The target is small ribosomal subunit protein uS10 from Mycoplasma.

Target sequence: MAKVTIKVKAFEASLVDAAALKIVETAKAAGAKVSGPVPLPTKREVFTVLKSVHVNKKSREQFEIRTNKRLIKLAEVSAELMDKLQRLNLPSGVKVEVINK

Starting binder: SNEAYFRFIRLLMRIANAMIRAAEIMLPYASPGDRRELRRLKRILRRLKRRIRRIKRDVENGADEEEIDEALEEVRKALRRVLKLLDEIEKRIQ

A model of the two together, with the target as the first chain:
């Protein structure tokens, strides 16, 4: 039985949490041992853009892109479960990376 | 489902538009060389906006999500590069 690490990424926490839940439920139903989902640090990228110029002070506008990440570790993964995980329907905008160990 | 893609696409468009306005704000204060660079960056940003609109249509038409994700990542990286160049010019006009 294989051990598998799964990373789930999305721009919104609600999406990444929904996807993580679906993965966990599918794995539990297949009899795998599940650890997680564990939150990984959210990656933040900020775009700070000049908005106006005044005598003593410039003003700026900030835009933020967040990448929410969750980690799931599975043990006792059957070939059938691995196949199911690769075919799993997840919300649009969710990225899944499967790492065999 | 596609709403997450549309929200992100709208965010990228807002960033591109803000950068075009930033370039316009800097134009009167820039050296002739930096004015040429600002006009070039505006052209790049307008091209990126057209690309963002194409990605939106691809989402609406059910294009492959891996292709959409790759295209969005490329736009994001390009916006970062343009912002760095805008920041360098801004330092020179202070």
């Amino acid at each position: 039985m294989a051990k598998v690490t799964i990373k789930v990424k999305a721009f919104e926490a609600s999406l990444v949490d929904a996807a993580a839940l679906k993965i966990v439920e599918t794995a539990k139903a297949a009899g795998a041992k599940v650890s997680g989902p564990v939150p990984l640090p959210t990656k933040r990228e900020v775009f700070t853009v000049l908005k106006s110029v005044h005598v003593n002070k410039k003003s700026r506008e900030q835009f933020e892109i967040r990448t929410n990440k969750r980690l799931i570790k599975l043990a006792e993964v059957s070939a059938e479960l691995m196949d199911k995980l690769q075919r799993l329907n997840l919300p649009s905008g969710v990225k899944v990376e499967v790492i065999n160990k | 489902s596609n709403e997450a893609y549309f929200r992100f696409i709208r965010l990228l468009m807002r960033i591109a538009n803000a950068m075009i306005r930033a370039a316009e704000i800097m134009l009167p204060y820039a050296s002739p060389g930096d004015r040429r660079e600002l006009r070039r960056l505006k052209r790049i940003l307008r091209r990126l906006k057209r690309r963002i609109r194409r990605i939106k249509r691809d989402v609406e038409n059910g294009a492959d999500e891996e292709e959409i994700d790759e295209a969005l990542e490329e736009v994001r990286k390009a916006l970062r590069r343009v912002l760095k160049l805008l920041d360098e010019i801004e330092k020179r006009i202070q």

All structures and binding outcomes here are computed predictions, not measurements.

Round 1 changes the binder's serine 1 to leucine, phenylalanine 8 to lysine and glutamate 90 to aspartate. On the target, Ser1 grazes Ser92, Phe8 rests against Phe11 and Ile65, and Glu90 touches Leu50 while forming salt bridges with Lys58 and Arg60. The variant is predicted to bind more weakly than the starting design, which remains the incumbent. Lys8 loses target Ile65, and Asp90 keeps the salt bridges but loses Leu50. Placing a charge on a hydrophobic patch is one plausible cost.

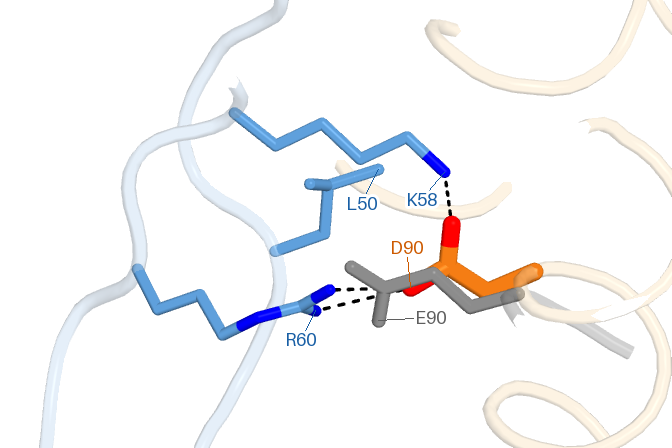
Glutamate 90 to aspartate beside target Leu50, Lys58 and Arg60, with the old side chain gray, the new one orange and target residues blue. Here and below, any dashes link polar atoms that lie close in one sampled model; the text follows the consensus of the predictions, so the two can differ.

Round 2 tries arginine 7 to tyrosine, methionine 19 to serine and glutamate 66 to leucine. Arg7 pairs with target Glu12, Met19 covers target Phe47 and Val49, and Glu66 just reaches target Lys95. This design comes out far behind in the prediction. The Glu12 salt bridge disappears, and both Ser19 and the binder's Leu79 lose Phe47. Serine is probably too small and polar for this surface.

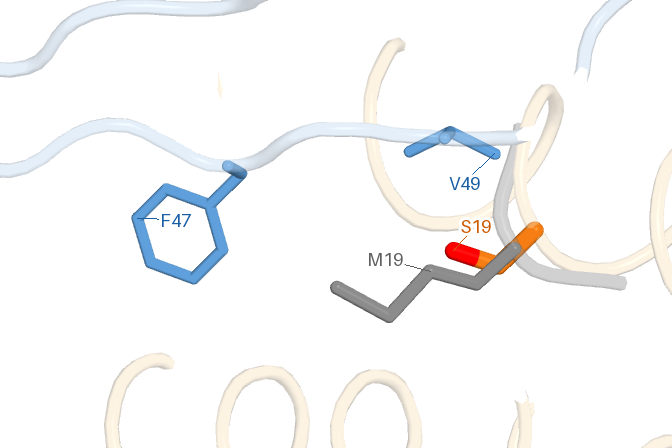
Methionine 19 to serine, with target Phe47 and Val49.

Round 3 brings alanine 18 to valine, glutamate 65 to histidine and arginine 80 to phenylalanine. Ala18 sits on target Val49 and Phe63, Glu65 hydrogen-bonds to target Ser92, and Arg80 engages target Glu45, Phe47 and the Val46 backbone. The set is predicted to be very damaging. The new side chains keep their packing partners, but the polar bonds from positions 65 and 80 vanish. Packing by binder Leu11 and Met19 also thins, so the cost may be spread out.

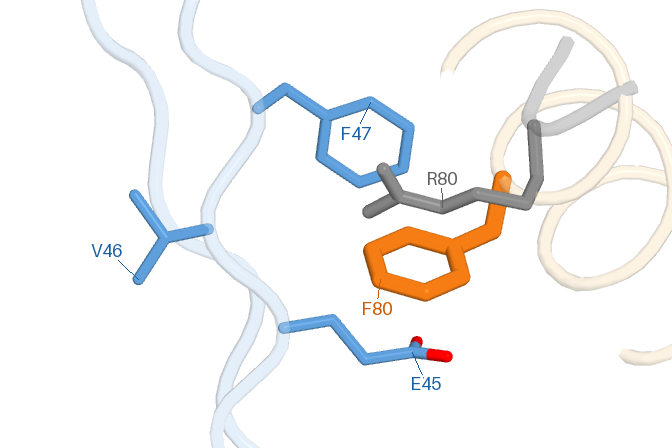
Arginine 80 to phenylalanine, with target Glu45, Val46 and Phe47.

In round 4, the changes are leucine 12 to proline, arginine 14 to lysine and glutamate 65 to methionine. Leu12 skims target Ile65, Arg14 lies on target Phe63, and Glu65 bonds to target Ser92. The variant underperforms badly in silico. None of the replacements makes more than glancing contact. Proline lacks the backbone hydrogen that a mid-helix residue needs, so it may also distort the binder's first helix.

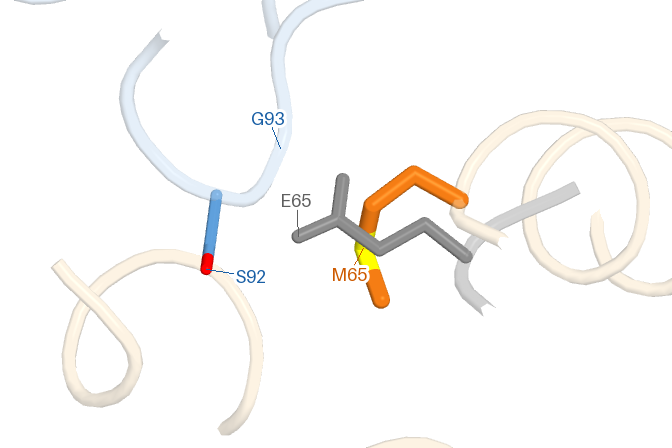
Glutamate 65 to methionine, near target Ser92 and Gly93.

Round 5 combines arginine 14 to glutamate, isoleucine 15 to threonine and leucine 79 to valine. The original residues lean on the target's aromatic rings: Arg14 on Phe63, Leu79 on Phe47, and Ile15 on both. Predicted binding is weaker. Those contacts survive, although binder Met19 loses Phe47. The smaller side chains likely cover the rings less fully.

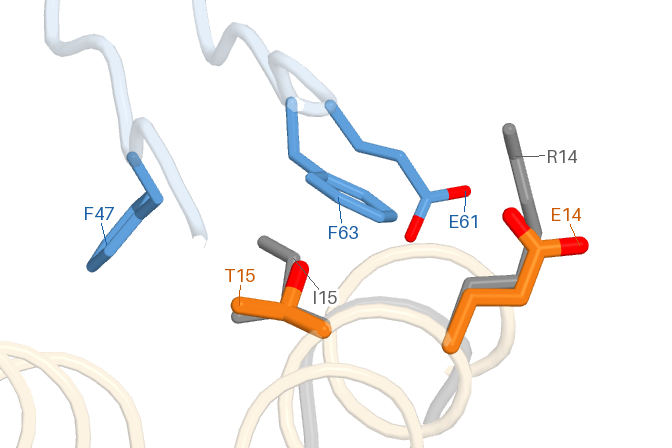
Isoleucine 15 to threonine and arginine 14 to glutamate, with target Phe47, Glu61 and Phe63.

Round 6 changes methionine 26 to isoleucine, glutamate 65 to leucine and glutamate 90 to aspartate. Met26 brushes target Leu50, Glu65 bonds to target Ser92, and Glu90 meets target Leu50, Lys58 and Arg60. The design comes out behind in the prediction. Ile26 settles against Leu50 as Asp90 leaves it, while Leu65 touches Ser92 without a hydrogen bond. The added packing apparently fails to repay these losses.

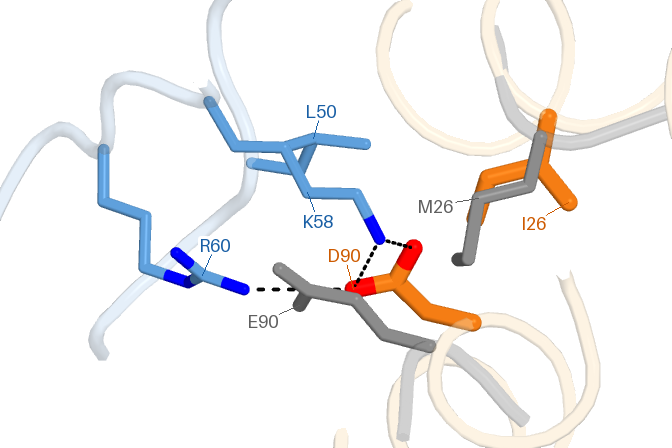
Glutamate 90 to aspartate and methionine 26 to isoleucine, with target Leu50, Lys58 and Arg60.

Round 7 tries alanine 4 to proline, tyrosine 5 to tryptophan and aspartate 69 to phenylalanine. Ala4 touches target Leu15, Tyr5 lies over target Ser92 and Gly93, and Asp69 hardly reaches target Lys95. The variant is predicted to bind more tightly and becomes the incumbent, carrying all three changes forward. Phe69, on the binder's third helix, spreads across target Lys9, Phe11 and Lys95. Trp5 hydrogen-bonds to target Ser92, which Pro4 now touches too. The larger rings probably bury more surface, and proline is easier to accommodate near a helix's start, but no change can be credited alone.

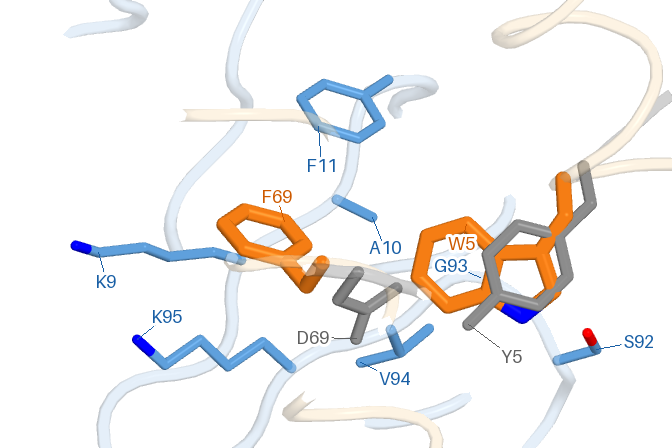
Tyrosine 5 to tryptophan and aspartate 69 to phenylalanine, with target Lys9, Phe11, Ser92, Gly93 and Lys95.

Round 8 makes the changes phenylalanine 8 to tyrosine, aspartate 64 to proline and phenylalanine 69 to aspartate. Phe8 contacts target Phe11 and Ile65, Phe69 covers target Lys9, Phe11 and Lys95, and Asp64 sits in a loop without a lasting partner. The combination is predicted to be tolerated, and the incumbent stays. Tyr8 preserves the ring's contacts, while Asp69 forms a salt bridge with Lys95 that may offset the lost packing.

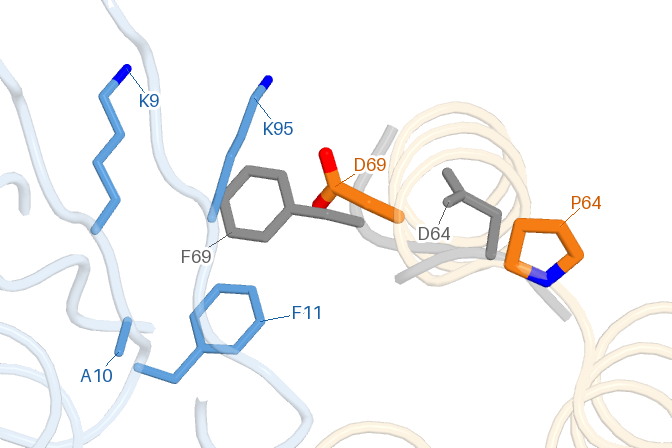
Phenylalanine 69 to aspartate and aspartate 64 to proline, with target Lys9, Phe11 and Lys95.

Round 9 reverses three charges: glutamate 65 to lysine, arginine 76 to glutamate and arginine 80 to glutamate. In the incumbent, Glu65 bonds to the backbone of target Gly93, and both arginines pair with target Glu45. The prediction comes out about level, so nothing is kept. Both salt bridges go and Glu80 faces a like charge, yet Glu76 still lies against target Ile65 and Glu80 against target Phe47. Packing may matter more than charge here, though extra contacts from binder Trp5 and Phe69 could be compensating.

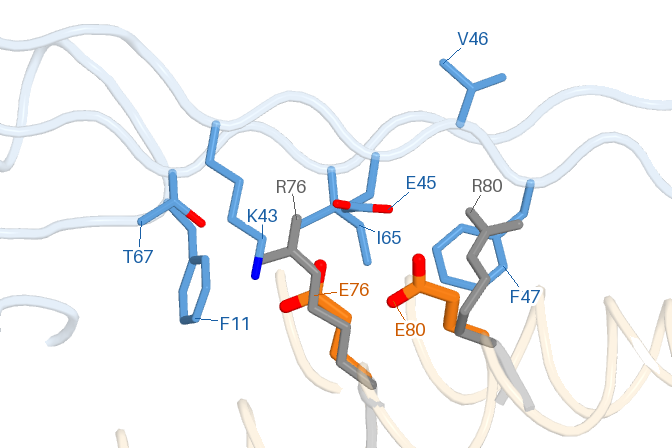
Arginine 76 to glutamate and arginine 80 to glutamate, around target Glu45, Phe47 and Ile65.

Round 10 brings proline 4 to leucine, phenylalanine 8 to isoleucine and arginine 80 to serine. On the target, Pro4 meets Leu15 and Ser92, Phe8 meets Phe11 and Ile65, and Arg80 spans Glu45 to Phe47. The variant underperforms in silico. Leu4 loses Ser92, Ile8 keeps its partners, and Ser80 trades the salt bridge for a hydrogen bond. Reduced bulk at positions 8 and 80 may loosen the fit.

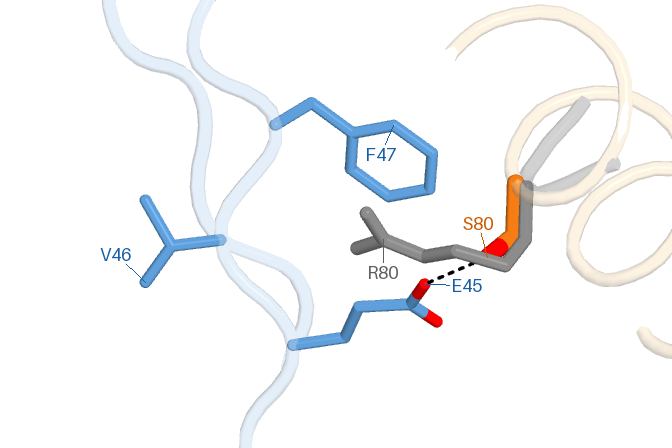
Arginine 80 to serine, beside target Glu45, Val46 and Phe47.

Round 11 tests isoleucine 25 to valine, phenylalanine 69 to leucine and glutamate 70 to glutamine. Ile25 rests on target Lys51 and Val53, Phe69 covers target Lys9, Phe11 and Lys95, and Glu70 pairs with that same Lys95. Together the changes are predicted to be damaging. Val25 only skims the target, Leu69 loses Lys9, and neutral Gln70 gives up the salt bridge. Modest losses of reach and charge seem to add up.

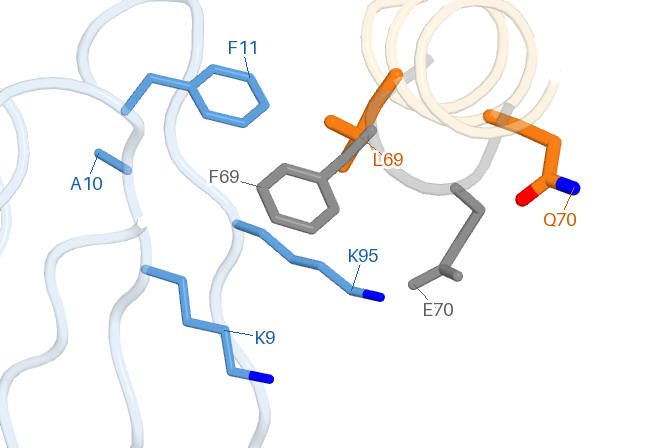
Phenylalanine 69 to leucine and glutamate 70 to glutamine, with target Lys9, Phe11 and Lys95.

Round 12 changes tryptophan 5 to tyrosine, phenylalanine 8 to tyrosine and phenylalanine 69 to aspartate. Trp5 engages target Ser92 and Gly93, and both phenylalanines touch target Phe11. The design falls far behind in the prediction. It cannot be placed reliably on the target, so there are no contacts to interpret. Round 8 tolerated the latter two changes, which points toward the loss of Trp5, although that variant also carried Pro64.

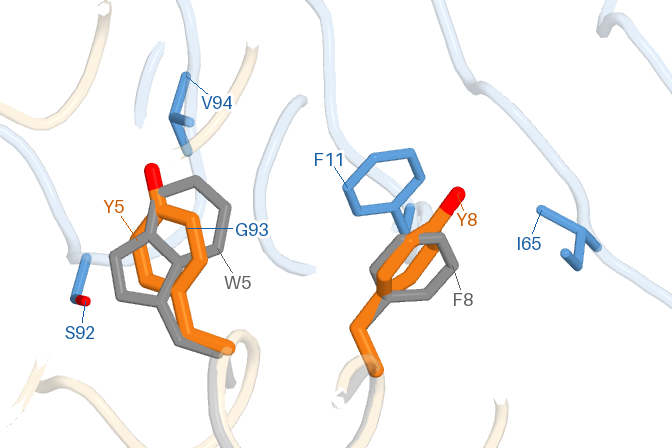
Phenylalanine 8 to tyrosine and tryptophan 5 to tyrosine, laid onto the incumbent's pose near target Phe11, Ile65, Ser92 and Gly93.

In round 13, the changes are arginine 14 to isoleucine, arginine 76 to valine and glutamate 90 to lysine. Arg14 grazes target Phe63, Arg76 pairs with target Glu45, and Glu90 with target Lys58 and Arg60. Predicted binding is about unchanged, leaving the incumbent in place. Those salt bridges are gone, but the replacements sit against target Phe63, Ile65 and Leu50, respectively. Nonpolar contact may be an adequate substitute.

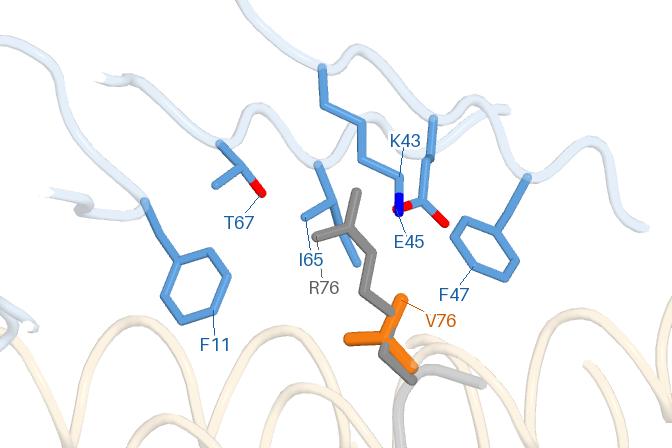
Arginine 76 to valine, near target Glu45, Phe47, Ile65 and Thr67.

Round 14 combines tryptophan 5 to tyrosine, tyrosine 29 to glycine and phenylalanine 69 to aspartate. On the target, Trp5 meets Ser92 and Gly93, Tyr29 meets Val53, and Phe69 meets Lys9, Phe11 and Lys95. The set is predicted to be severely damaging, and no trustworthy placement emerges. Removing Trp5 and Phe69 together is the feature shared with round 12, and glycine may weaken the helix. Still, the starting design had a defined interface without either residue, so context probably matters.

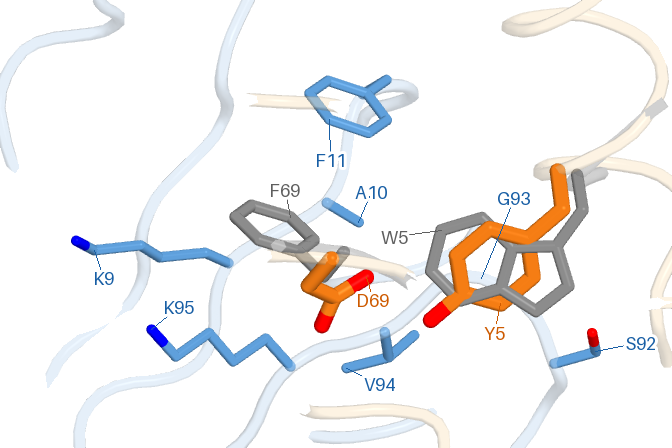
Phenylalanine 69 to aspartate and tryptophan 5 to tyrosine, overlaid on the incumbent's pose near target Lys9, Phe11, Ser92 and Lys95.

Round 15 tries alanine 22 to methionine, glutamate 65 to asparagine and glutamate 66 to asparagine. Ala22 touches target Leu50, Glu65 bonds to the backbone of target Gly93, and Glu66 lies against target Lys95. The variant outperforms the incumbent in silico and replaces it, with all three changes retained. Met22 reaches target Val49 as well as Leu50, while Asn65 and Asn66 hydrogen-bond to the target backbone at Pro91 and Val96, respectively. Asparagine can both donate and accept hydrogen bonds, which may suit this exposed backbone, though its share cannot be separated from methionine's.

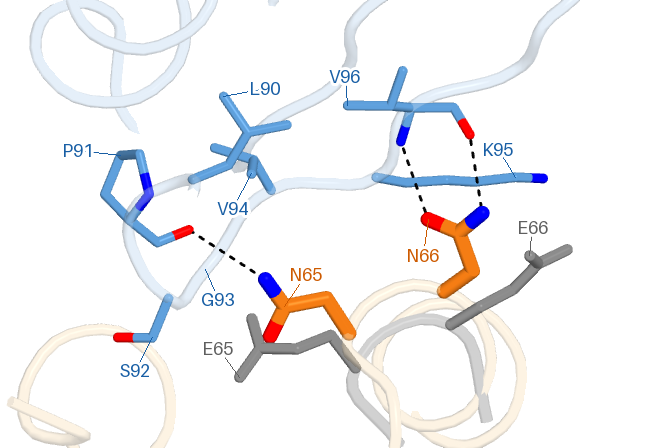
Glutamate 65 to asparagine and glutamate 66 to asparagine, along target Leu90 through Val96.

Round 16 brings arginine 7 to tyrosine, phenylalanine 8 to leucine and asparagine 65 to phenylalanine. Arg7 pairs with target Glu12, Phe8 rests on target Phe11 and Ile65, and Asn65 bonds to target Pro91. This design is predicted to bind more weakly. Leu8 keeps its partners and Phe65 lies against target Pro91 and Ser92, but the salt bridge and backbone bond are lost, plausibly outweighing the new packing.

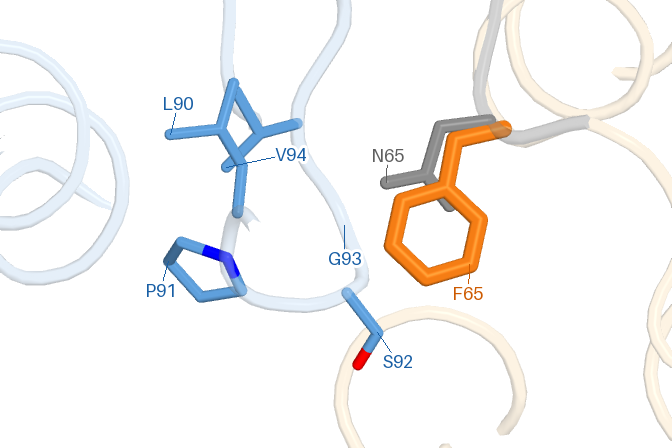
Asparagine 65 to phenylalanine, beside target Pro91, Ser92 and Gly93.

Round 17 changes methionine 22 to glycine, glutamate 73 to lysine and arginine 76 to leucine. On the target, Met22 covers Val49 and Leu50, Glu73 brushes Phe11 and Thr67, and Arg76 contacts Glu45, Phe47 and Ile65. The changes are predicted to be tolerated, and the incumbent holds. Leu76 keeps the packing without the salt bridge, Lys73 approaches the like charge of target Lys9, and Gly22 makes little contact. Binder Ile25 picks up target Leu50, perhaps compensating.

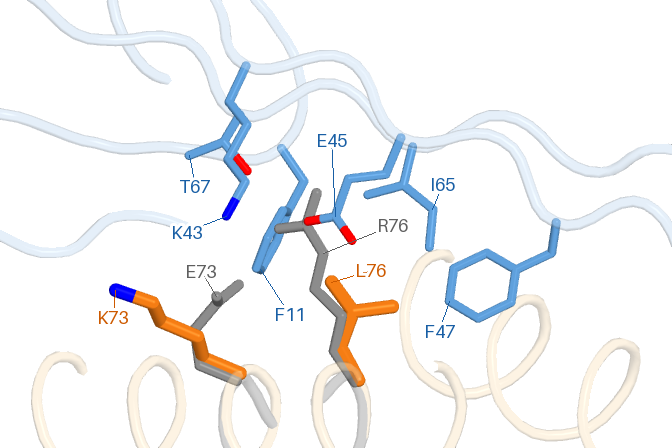
Arginine 76 to leucine and glutamate 73 to lysine, with target Phe11, Glu45, Phe47 and Ile65.

Round 18 tests proline 4 to tryptophan, tryptophan 5 to tyrosine and phenylalanine 8 to tyrosine. On the target, Pro4 touches Leu15 and Ser92, Trp5 covers Ser92 and Gly93, and Phe8 meets Phe11 and Ile65. The variant is predicted to bind much more weakly. Trp4 exchanges Ser92 for target Glu12 and binder Ser1 loses its bond to Ser92, yet both tyrosines keep their partners, and Tyr5 even bonds to the Gly93 backbone. The contacts do not explain so large a drop.

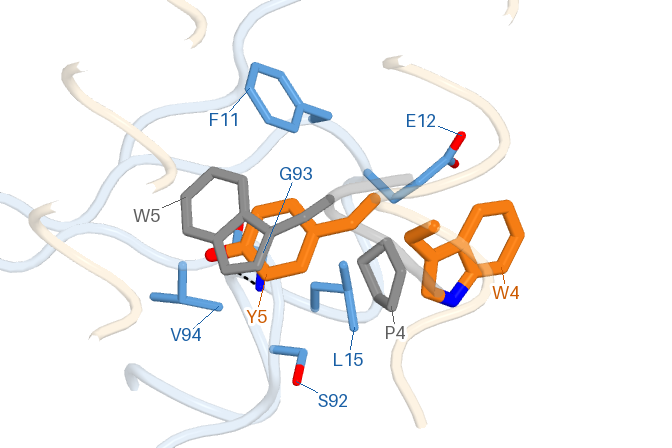
Tryptophan 5 to tyrosine and proline 4 to tryptophan, with target Glu12, Leu15, Ser92 and Gly93.

The best design overall is the one from round 15, which is predicted to bind more tightly than the start. It differs by Pro4, Trp5, Met22, Asn65, Asn66 and Phe69.

Final binder: SNEPWFRFIRLLMRIANAMIRMAEIMLPYASPGDRRELRRLKRILRRLKRRIRRIKRDVENGADNNEIFEALEEVRKALRRVLKLLDEIEKRIQ

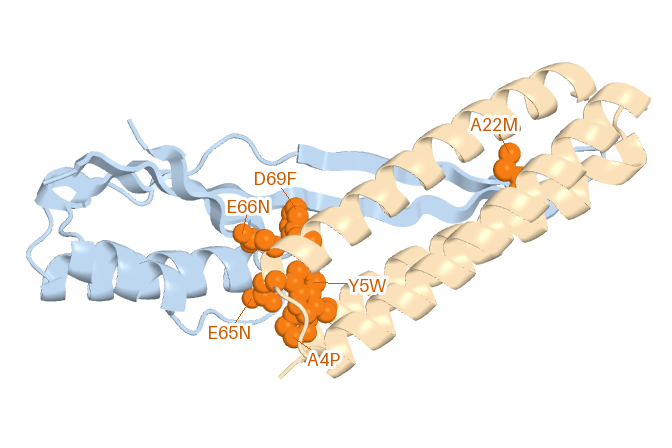
The whole final complex, with the target pale blue, the binder pale orange and side chains that differ from the start as orange spheres.

The predictions favor a binder that lays a hydrophobic face along the target's strands. Binder Leu11, Ile15, Ala18, Met19, Leu79 and Leu83 cover target Phe47, Val49 and Phe63, while Met22 and Ile25 extend that face toward target Leu50 and Val53. Binder position 8 seems to prefer an aromatic ring against target Phe11 and Ile65, since variants with lysine, isoleucine or leucine there all fall behind.

Around the target's Pro91 to Val96 stretch, the predictions favor Pro4, Trp5 and Phe69 together, with asparagines at 65 and 66 bonding to the target backbone. Every variant that gives up Trp5 does far worse, whereas Phe69 and Met22 can each be lost in one setting without evident cost. Binder Arg7 and Glu70 may be worth keeping for their salt bridges to target Glu12 and Lys95. Charge looks more negotiable at binder positions 76, 80 and 90, where side chains that keep some packing can suffice.

Because the changes come in groups, these preferences are inferences. With that limit, the predictions favor avoiding proline in mid-helix, smaller or more polar residues at positions 15, 19, 25 and 79, purely hydrophobic side chains at 65 and, most consistently, the loss of tryptophan at position 5.